The target is a VOC family protein from Actinomycetes. The binder, a nanobody, meets it where a helix runs into a strand.

Target sequence: MNVQLQCVVLDCPDPALLARFYGELLGGEVDRPDRRWSLDADWSTVHPPSGPVLAFQRVPDHRPPSWPDPARPQQFHLDFGVPDPAAAGRRVLALGARLLSADEEERGWAVYADPAGHPFCLVREGVGGAEGAGGAEGAAVGEGANAGTAQGG

Starting nanobody: QVQLQESGGGLVQAGGSLRLSCAASGSDSPFVVMGWYRQAPGKQRELVAHSSDEDYEYYADSVKGRFTISRDNAKNTVYLQMNSLKPEDTAVYYCNAVLFPDDSGVSQYWGQGTQVTVSS

A model of the two together, with the target as the first chain:
Amino acid sequence: MNVQLQCVVLDCPDPALLARFYGELLGGEVDRPDRRWSLDADWSTVHPPSGPVLAFQRVPDHRPPSWPDPARPQQFHLDFGVPDPAAAGRRVLALGARLLSADEEERGWAVYADPAGHPFCLVREGVGGAEGAGGAEGAAVGEGANAGTAQGG
Amino acid sequence: QVQLQESGGGLVQAGGSLRLSCAASGSDSPFVVMGWYRQAPGKQRELVAHSSDEDYEYYADSVKGRFTISRDNAKNTVYLQMNSLKPEDTAVYYCNAVLFPDDSGVSQYWGQGTQVTVSS
């Protein structure tokens, strides 16, 4: 079986806005012409330097998730490995992300929401290998569940 | 140590206005985000509005057009102007601020909360 993950699609009210956010975060090209995804004004894309294309689909009455509230669940949860989570965190907040759950440096990741409300993690990588991100005990497994049940603020 | 002090809560009739203030002290670094959450009895805390240091503003849909967030970075103070208040806006309002204390990651801070009660 030869299967490749080509694209991840995010629902949002403003595809161009969300594409600009992820283009700035990933260093990718916004709306690069591509026969597979250059569809119309209800779509935008980011082609990152590595990994699948992110596509952004307009949903006019989009109801953003309210992580970790189970009544408004996430569509999905993205993990981004970064060499410097503090520098990346500063950057995403300046671009319009929101901090959902801080990490007081004990795990090396924190949870944010993008401008459309989708949660994502910034996870410290070692020397940039995927093993570094995986070695953080799977941010979505242990810590996401605990954050959802802890509820504090 | 960072401390956040809210003020401006109180009792107001529906249709009225209040202005919340939150002054931050104890940090020499500017906050990247300052904003407001609220929690009504029996509900989870929800984000109401926040403002980044690069002029991004977020508003929950339930308050858009009625609430306005603003910052005075010289005073490390964030304000929430609440107009056309409704009984469902009744909640404890918490100030929130986010900063990066050098290279040790992200920290966030909370005020103790100020009660807003909107009577019909």

All structures and outcomes here come from computation, not measurement. Numbering runs sequentially along each chain, not by an antibody scheme. Changed residues are always the binder's, and the residues they contact are the target's.

## Trial 1

Problem: Tyr56 touches Gly96; Phe100, in CDR3, lies against helix residues Ala86, Gly89, Arg90 and Leu93; Gly105 has no steady partner. Would Tyr56→Phe, Phe100→His and Gly105→Asp improve the starting design?

Solution: No, a setback is predicted, with no reliable pose. Histidine may be too polar for the helix, though any change could be responsible.

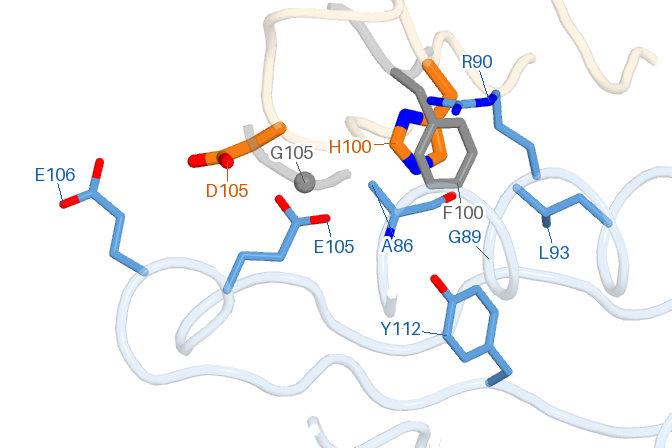
Phe100→His and Gly105→Asp (old side chains gray, new orange) near target Arg90, Leu93 and Glu105 (blue). Throughout, dashed lines are the polar contacts of just the one model drawn; the text follows the consensus of the predictions, so the two can differ.

## Trial 2

Problem: Asp103, in CDR3, makes no lasting contact. Would Asp103→Ile likely compromise the binder's hold?

Solution: Yes, the modelled hold weakens and the pose becomes uncertain. The contacts do not explain why.

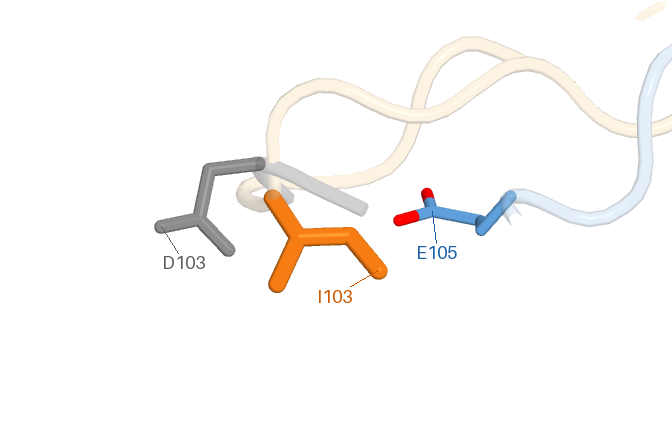
Asp103→Ile, overlaid on the earlier pose, near target Glu105.

## Trial 3

Problem: Phe100 covers the helix from Ala86 to Leu93. Explain what Phe100→Leu does to binding.

Solution: It severely impairs predicted binding, leaving no dependable pose. Leucine is also hydrophobic, so the broad, flat ring probably matters.

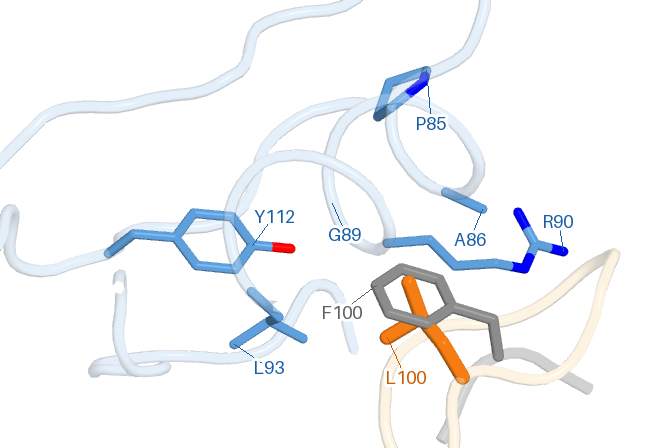
Phe100→Leu beside target Ala86, Gly89, Arg90 and Leu93.

## Trial 4

Problem: Phe100 rests on the helix, while Asp103 and Gly105 lack steady partners. Does binding survive Phe100→Asp, Asp103→Glu and Gly105→Asp intact?

Solution: No, computed binding weakens greatly, and no clear pose emerges. Replacing the ring with a charge is the likeliest cause.

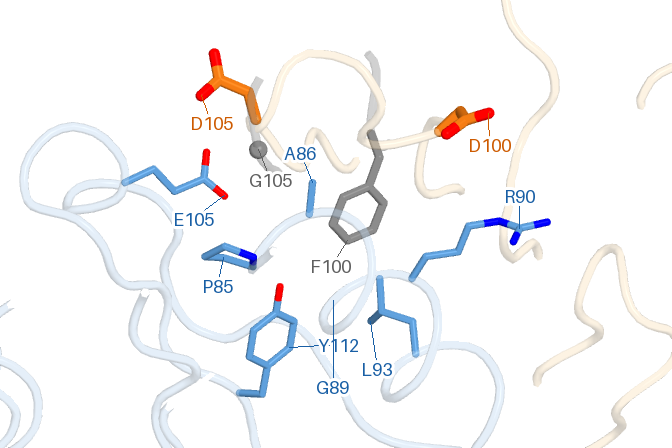
Phe100→Asp and Gly105→Asp near target Arg90, Leu93 and Glu105.

## Trial 5

Problem: Val32, in CDR1, touches Leu93. True or false: Val32→Thr would favor binding.

Solution: False; it is predicted to disfavor binding, and the pose is unresolved. A hydroxyl may spoil the nonpolar contact without supplying a strong replacement.

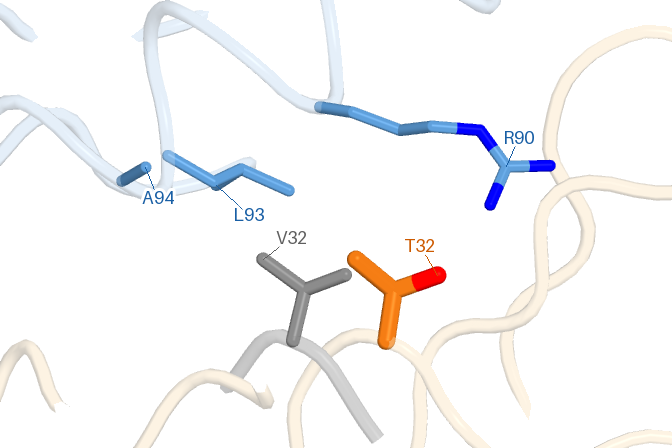
Val32→Thr near target Arg90, Leu93 and Ala94.

## Trial 6

Problem: Glu54 touches Ala94, Val106 touches Leu99 and Ala102, and Ser104 and Gly105 have no regular contacts. Comment on whether Glu54→Asn, Ser104→Leu, Gly105→Arg and Val106→Tyr favor binding.

Solution: They strongly disfavor modelled binding, with no trustworthy pose. Added bulk might crowd CDR3, but no change is isolated.

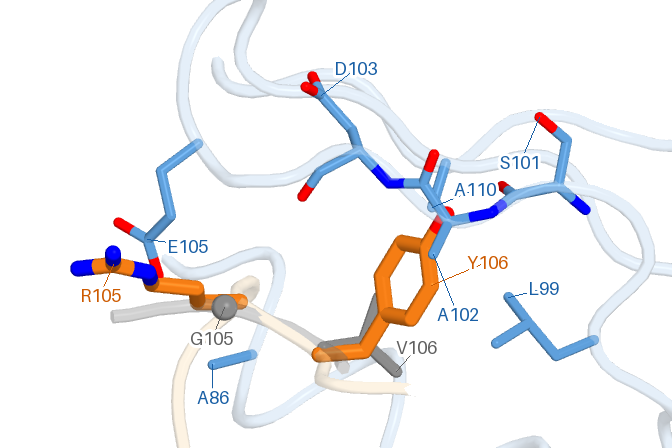
Val106→Tyr and Gly105→Arg, overlaid on the earlier pose, near target Leu99, Ala102 and Glu105.

## Trial 7

Problem: Asp53, in CDR2, grazes Ala94. Would the Asp53→Arg variant improve on the current lead?

Solution: No, the prediction is a setback, without a settled pose. The new positive charge may sit poorly near the target's Arg90.

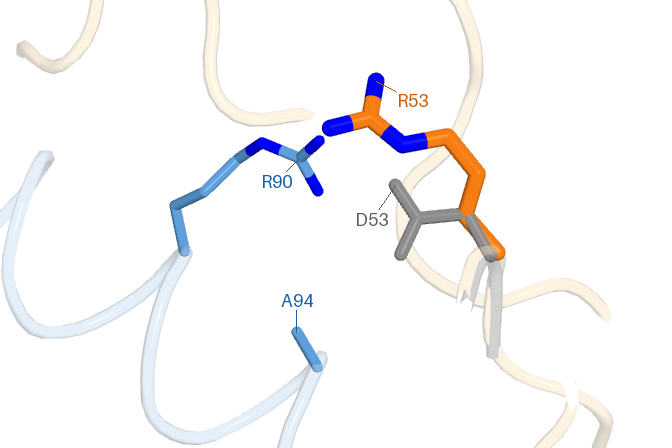
Asp53→Arg, overlaid on the earlier pose, near target Arg90 and Ala94.

## Trial 8

Problem: His50 leans on Arg98, Tyr58 brushes it, and Phe100 covers the helix. Would His50→Asp, Tyr58→Trp and Phe100→Thr likely compromise the hold?

Solution: Yes, severely, and the model cannot place the binder reliably. Losing the ring at 100 could suffice, as trial 3 suggests.

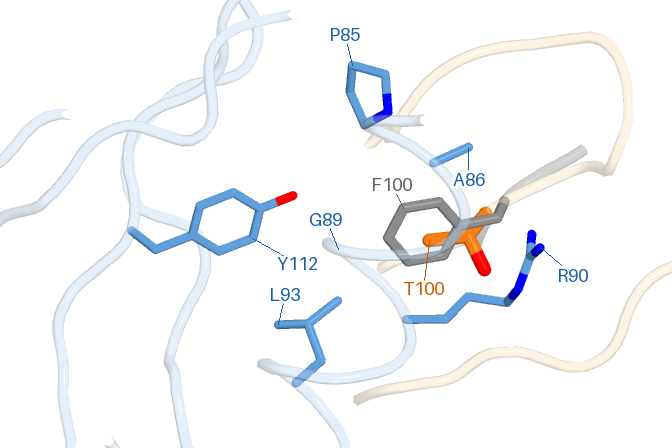
Phe100→Thr beside target Gly89, Arg90 and Leu93.

## Trial 9

Problem: His50 and Tyr58 border Arg98, Phe100 meets the helix, and Asp102 has no steady partner. Explain what His50→Ile, Tyr58→Asn, Phe100→Tyr and Asp102→Asn do.

Solution: They impair predicted binding and leave the pose uncertain. Tyrosine keeps the ring, so the cause may lie among the other changes.

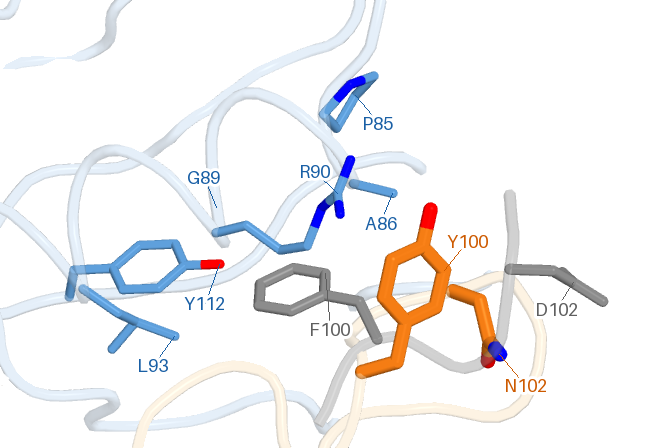
Phe100→Tyr and Asp102→Asn near target Arg90, Leu93 and Tyr112.

## Trial 10

Problem: Val32 sits against Leu93. Does binding survive Val32→Asp intact?

Solution: Yes, and predicted binding improves greatly, making this the current lead. Asp32 forms a salt bridge with Arg90, which neither valine nor threonine can offer, and this probably anchors the shifted pose. The binder's Tyr37 now meets Arg98, Leu47 reaches Gly96, and His50 leaves Arg98 to hydrogen-bond with Leu93's backbone. Gln44 loses Asp69, and Glu54 loses Ala94.

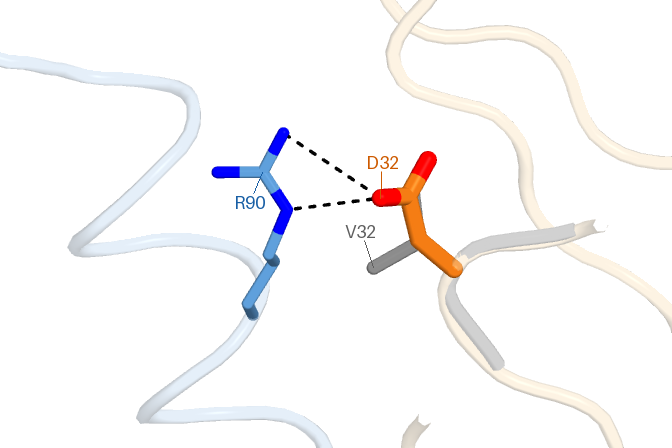
Val32→Asp beside target Arg90, with the old binder overlaid on the new pose.

## Trial 11

Problem: Val33 touches Leu93, Phe100 covers the helix, and Ser107 skims Ala102 and Glu104. True or false: Val33→Leu, Phe100→Leu and Ser107→Arg would favor binding.

Solution: False; computed binding falls sharply, with no credible pose. Leucine at 100, already costly alone, is the main suspect.

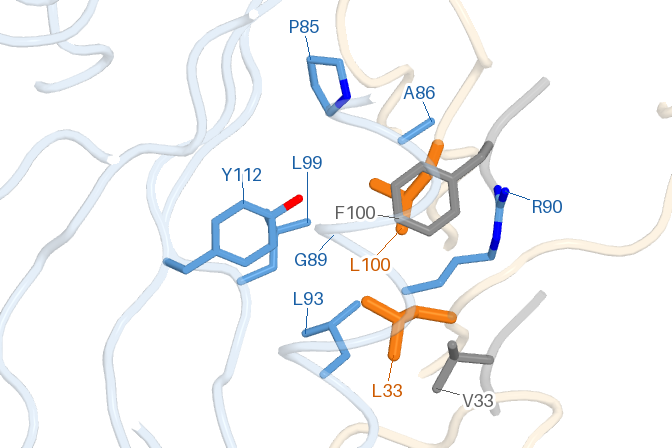
Phe100→Leu and Val33→Leu near target Arg90, Leu93 and Leu99.

## Trial 12

Problem: Ser107 lightly touches Ala102 and Glu104. Comment on whether Ser107→Lys favors or disfavors binding.

Solution: It is predicted to do neither, so the current lead stays. Lysine only grazes Ala102 and forms no salt bridge with Glu104, which may explain the indifference.

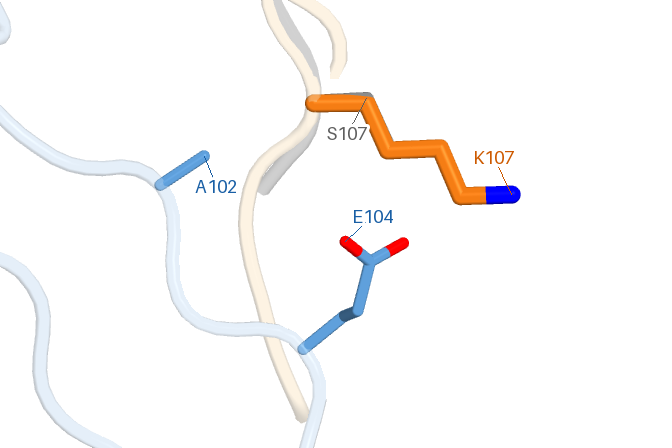
Ser107→Lys near target Ala102 and Glu104.

## Trial 13

Problem: Tyr56 now touches Ala94, Gly105 brushes the target's Asp103, and Val106 contacts Ala102 and Asp103, bonding backbone to backbone with the latter. Would Tyr56→Val, Gly105→Arg and Val106→Leu improve the current lead?

Solution: No, the model shows a lateral move, which is not kept. Val56 retains Ala94, and Arg105 merely skims Glu105 and Glu106. Leu106 contacts Leu99, Ala102 and Glu105 but loses the backbone bond, while Phe100's backbone gains one to Arg90. Gains and losses may cancel.

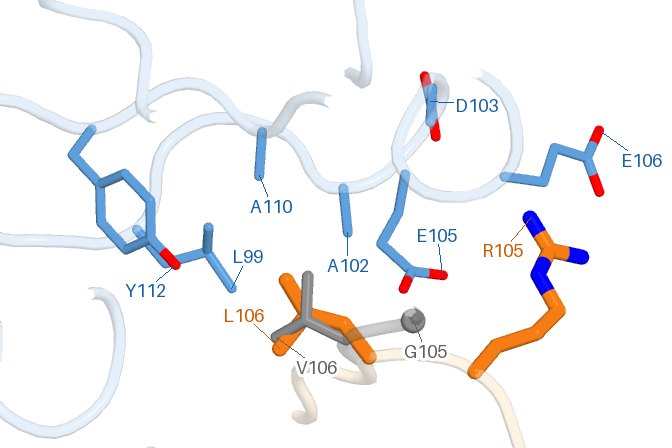
Val106→Leu and Gly105→Arg near target Leu99, Ala102, Glu105 and Glu106.

## Trial 14

Problem: Tyr56 touches Ala94, Ser104 touches Glu106, and Gly105 brushes the target's Asp103. Would Tyr56→Val, Ser104→Arg and Gly105→Lys likely compromise the hold?

Solution: Unlikely; the modelled hold tightens, and all three changes carry forward. Lys105 forms a salt bridge with Glu106, a plausible source of the gain, though not isolated. Arg104 also meets Glu106 but approaches the like-charged Arg124. Val56 only grazes Ala94, and Ser107 settles against Glu104.

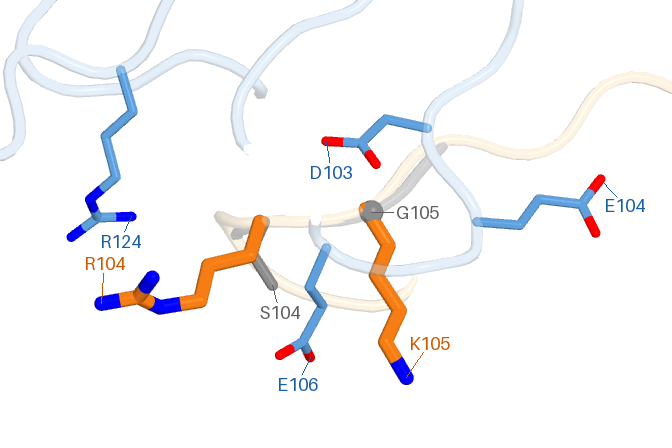
Ser104→Arg and Gly105→Lys near target Glu106 and Arg124.

## Trial 15

Problem: Phe100 covers the helix, the binder's Asp103 skims Asp84, Pro85 and Ala86, Arg104 contacts Glu106 and Arg124, and Ser107 touches Glu104. Explain what Phe100→Tyr, Asp103→Ala, Arg104→Ser and Ser107→Tyr do.

Solution: They enhance predicted binding, giving a new current lead. Tyr100 keeps the helix contacts and adds a hydrogen bond to Tyr112. Ser104 hydrogen-bonds to Arg124, replacing a likely repulsion. Ala103 keeps its light contacts without a negative charge beside Asp84, and Tyr107 lies against Glu104. Any of these may contribute.

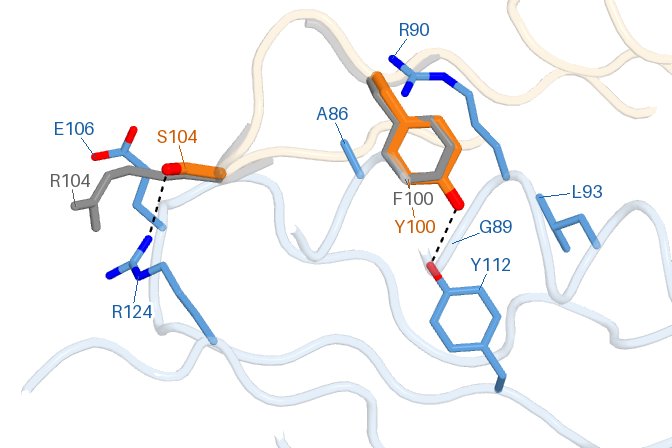
Phe100→Tyr and Arg104→Ser near target Arg90, Tyr112 and Arg124.

## Trial 16

Problem: Val33 touches Leu93, Tyr58 rests on Leu95 and Gly96, and Tyr100 spans the helix and bonds to Tyr112. Does binding survive Val33→Leu, Tyr58→Phe and Tyr100→Leu intact?

Solution: No, predicted binding weakens drastically and the pose becomes unreliable. Leucine at 100, lacking both ring and hydroxyl, is again the likely cause.

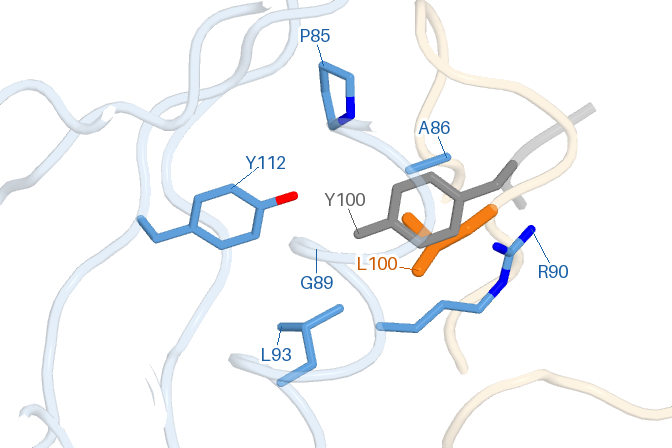
Tyr100→Leu beside target Arg90, Leu93 and Tyr112.

## Trial 17

Problem: Val56 grazes Ala94, Tyr58 contacts Leu95 and Gly96, Tyr100 meets the helix and Tyr112, and Ala103 skims Asp84 to Ala86. True or false: Val56→Leu, Tyr58→Arg, Tyr100→Phe and Ala103→Val would favor binding.

Solution: False; they strongly disfavor computed binding, despite new contacts. Leu56 presses on Ala94, Arg58 hydrogen-bonds to the backbones of Ala94 and Leu95, and Val103 meets Asp84 and bonds to Ala86's backbone. Phe100 gains a backbone bond to Arg90 but loses Tyr112. The binder's Leu47 leaves Gly96, and Gln108 loses its bond to Leu99. These losses may matter, but the contacts do not clearly explain so large a drop.

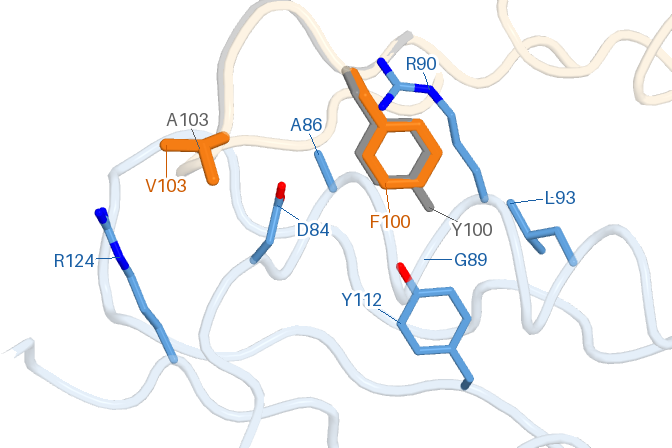
Tyr100→Phe and Ala103→Val near target Asp84, Ala86, Arg90 and Tyr112.

## Trial 18

Problem: Tyr58 contacts Leu95 and Gly96, Tyr100 meets the helix and Tyr112, and Ser104 and Lys105 touch Glu106, with Ser104 also bonding to Arg124. Comment on whether Tyr58→Glu, Tyr100→Asn, Ser104→Ala and Lys105→Arg favor binding.

Solution: They heavily disfavor predicted binding, and no firm pose remains. Removing two aromatic rings and the hydroxyl that reaches Arg124 probably costs too much.

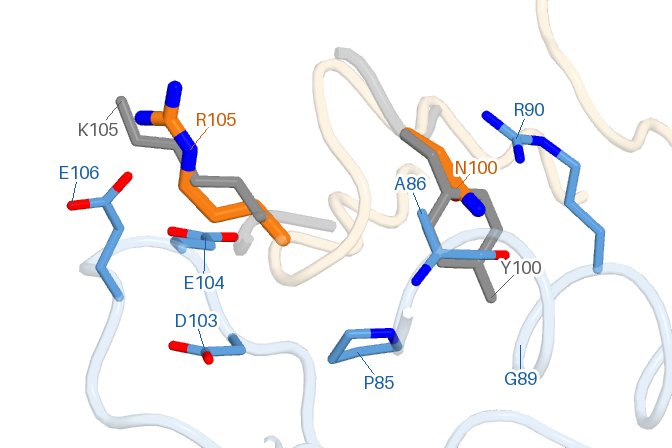
Tyr100→Asn and Lys105→Arg, overlaid on the earlier pose, near target Arg90 and Glu106.

## What the target wants

The best design comes from trial 15 and is predicted to bind far better than the start. It carries Val32→Asp, Tyr56→Val, Phe100→Tyr, Asp103→Ala, Gly105→Lys and Ser107→Tyr.

Final nanobody: QVQLQESGGGLVQAGGSLRLSCAASGSDSPFDVMGWYRQAPGKQRELVAHSSDEDVEYYADSVKGRFTISRDNAKNTVYLQMNSLKPEDTAVYYCNAVLYPDASKVYQYWGQGTQVTVSS

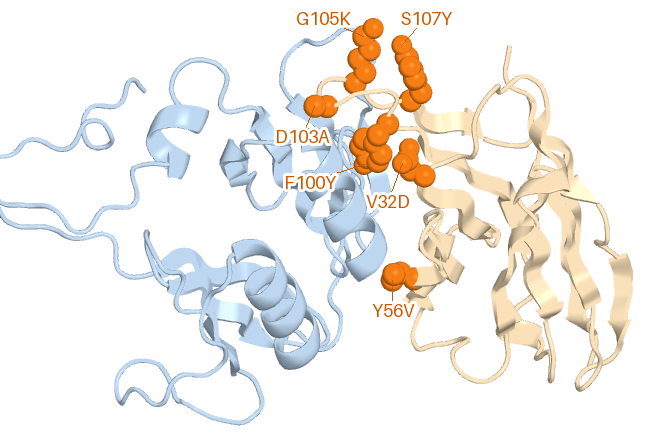
The final complex, with the target pale blue, the binder pale orange and side chains that differ from the start as orange spheres.

The predictions most clearly favor aspartate at binder position 32, paired with the target's Arg90, and an aromatic ring at 100 against the helix, with tyrosine also reaching Tyr112. With less certainty, they favor lysine at 105 beside the target's Glu106 and serine at 104 bonding to Arg124.

Supporting contacts appear worth keeping: the binder's Val33 and Val98 give hydrophobic cover to Leu93, His50 bonds to that residue's backbone, and Tyr58 lies on Leu95 and Gly96. The binder's Val106 and Gln108 bond to the backbones of the target's Asp103 and Leu99, respectively.

The predictions argue against leucine or small polar residues at 100 and, more tentatively, positive charges near the target's Arg90 or Arg124.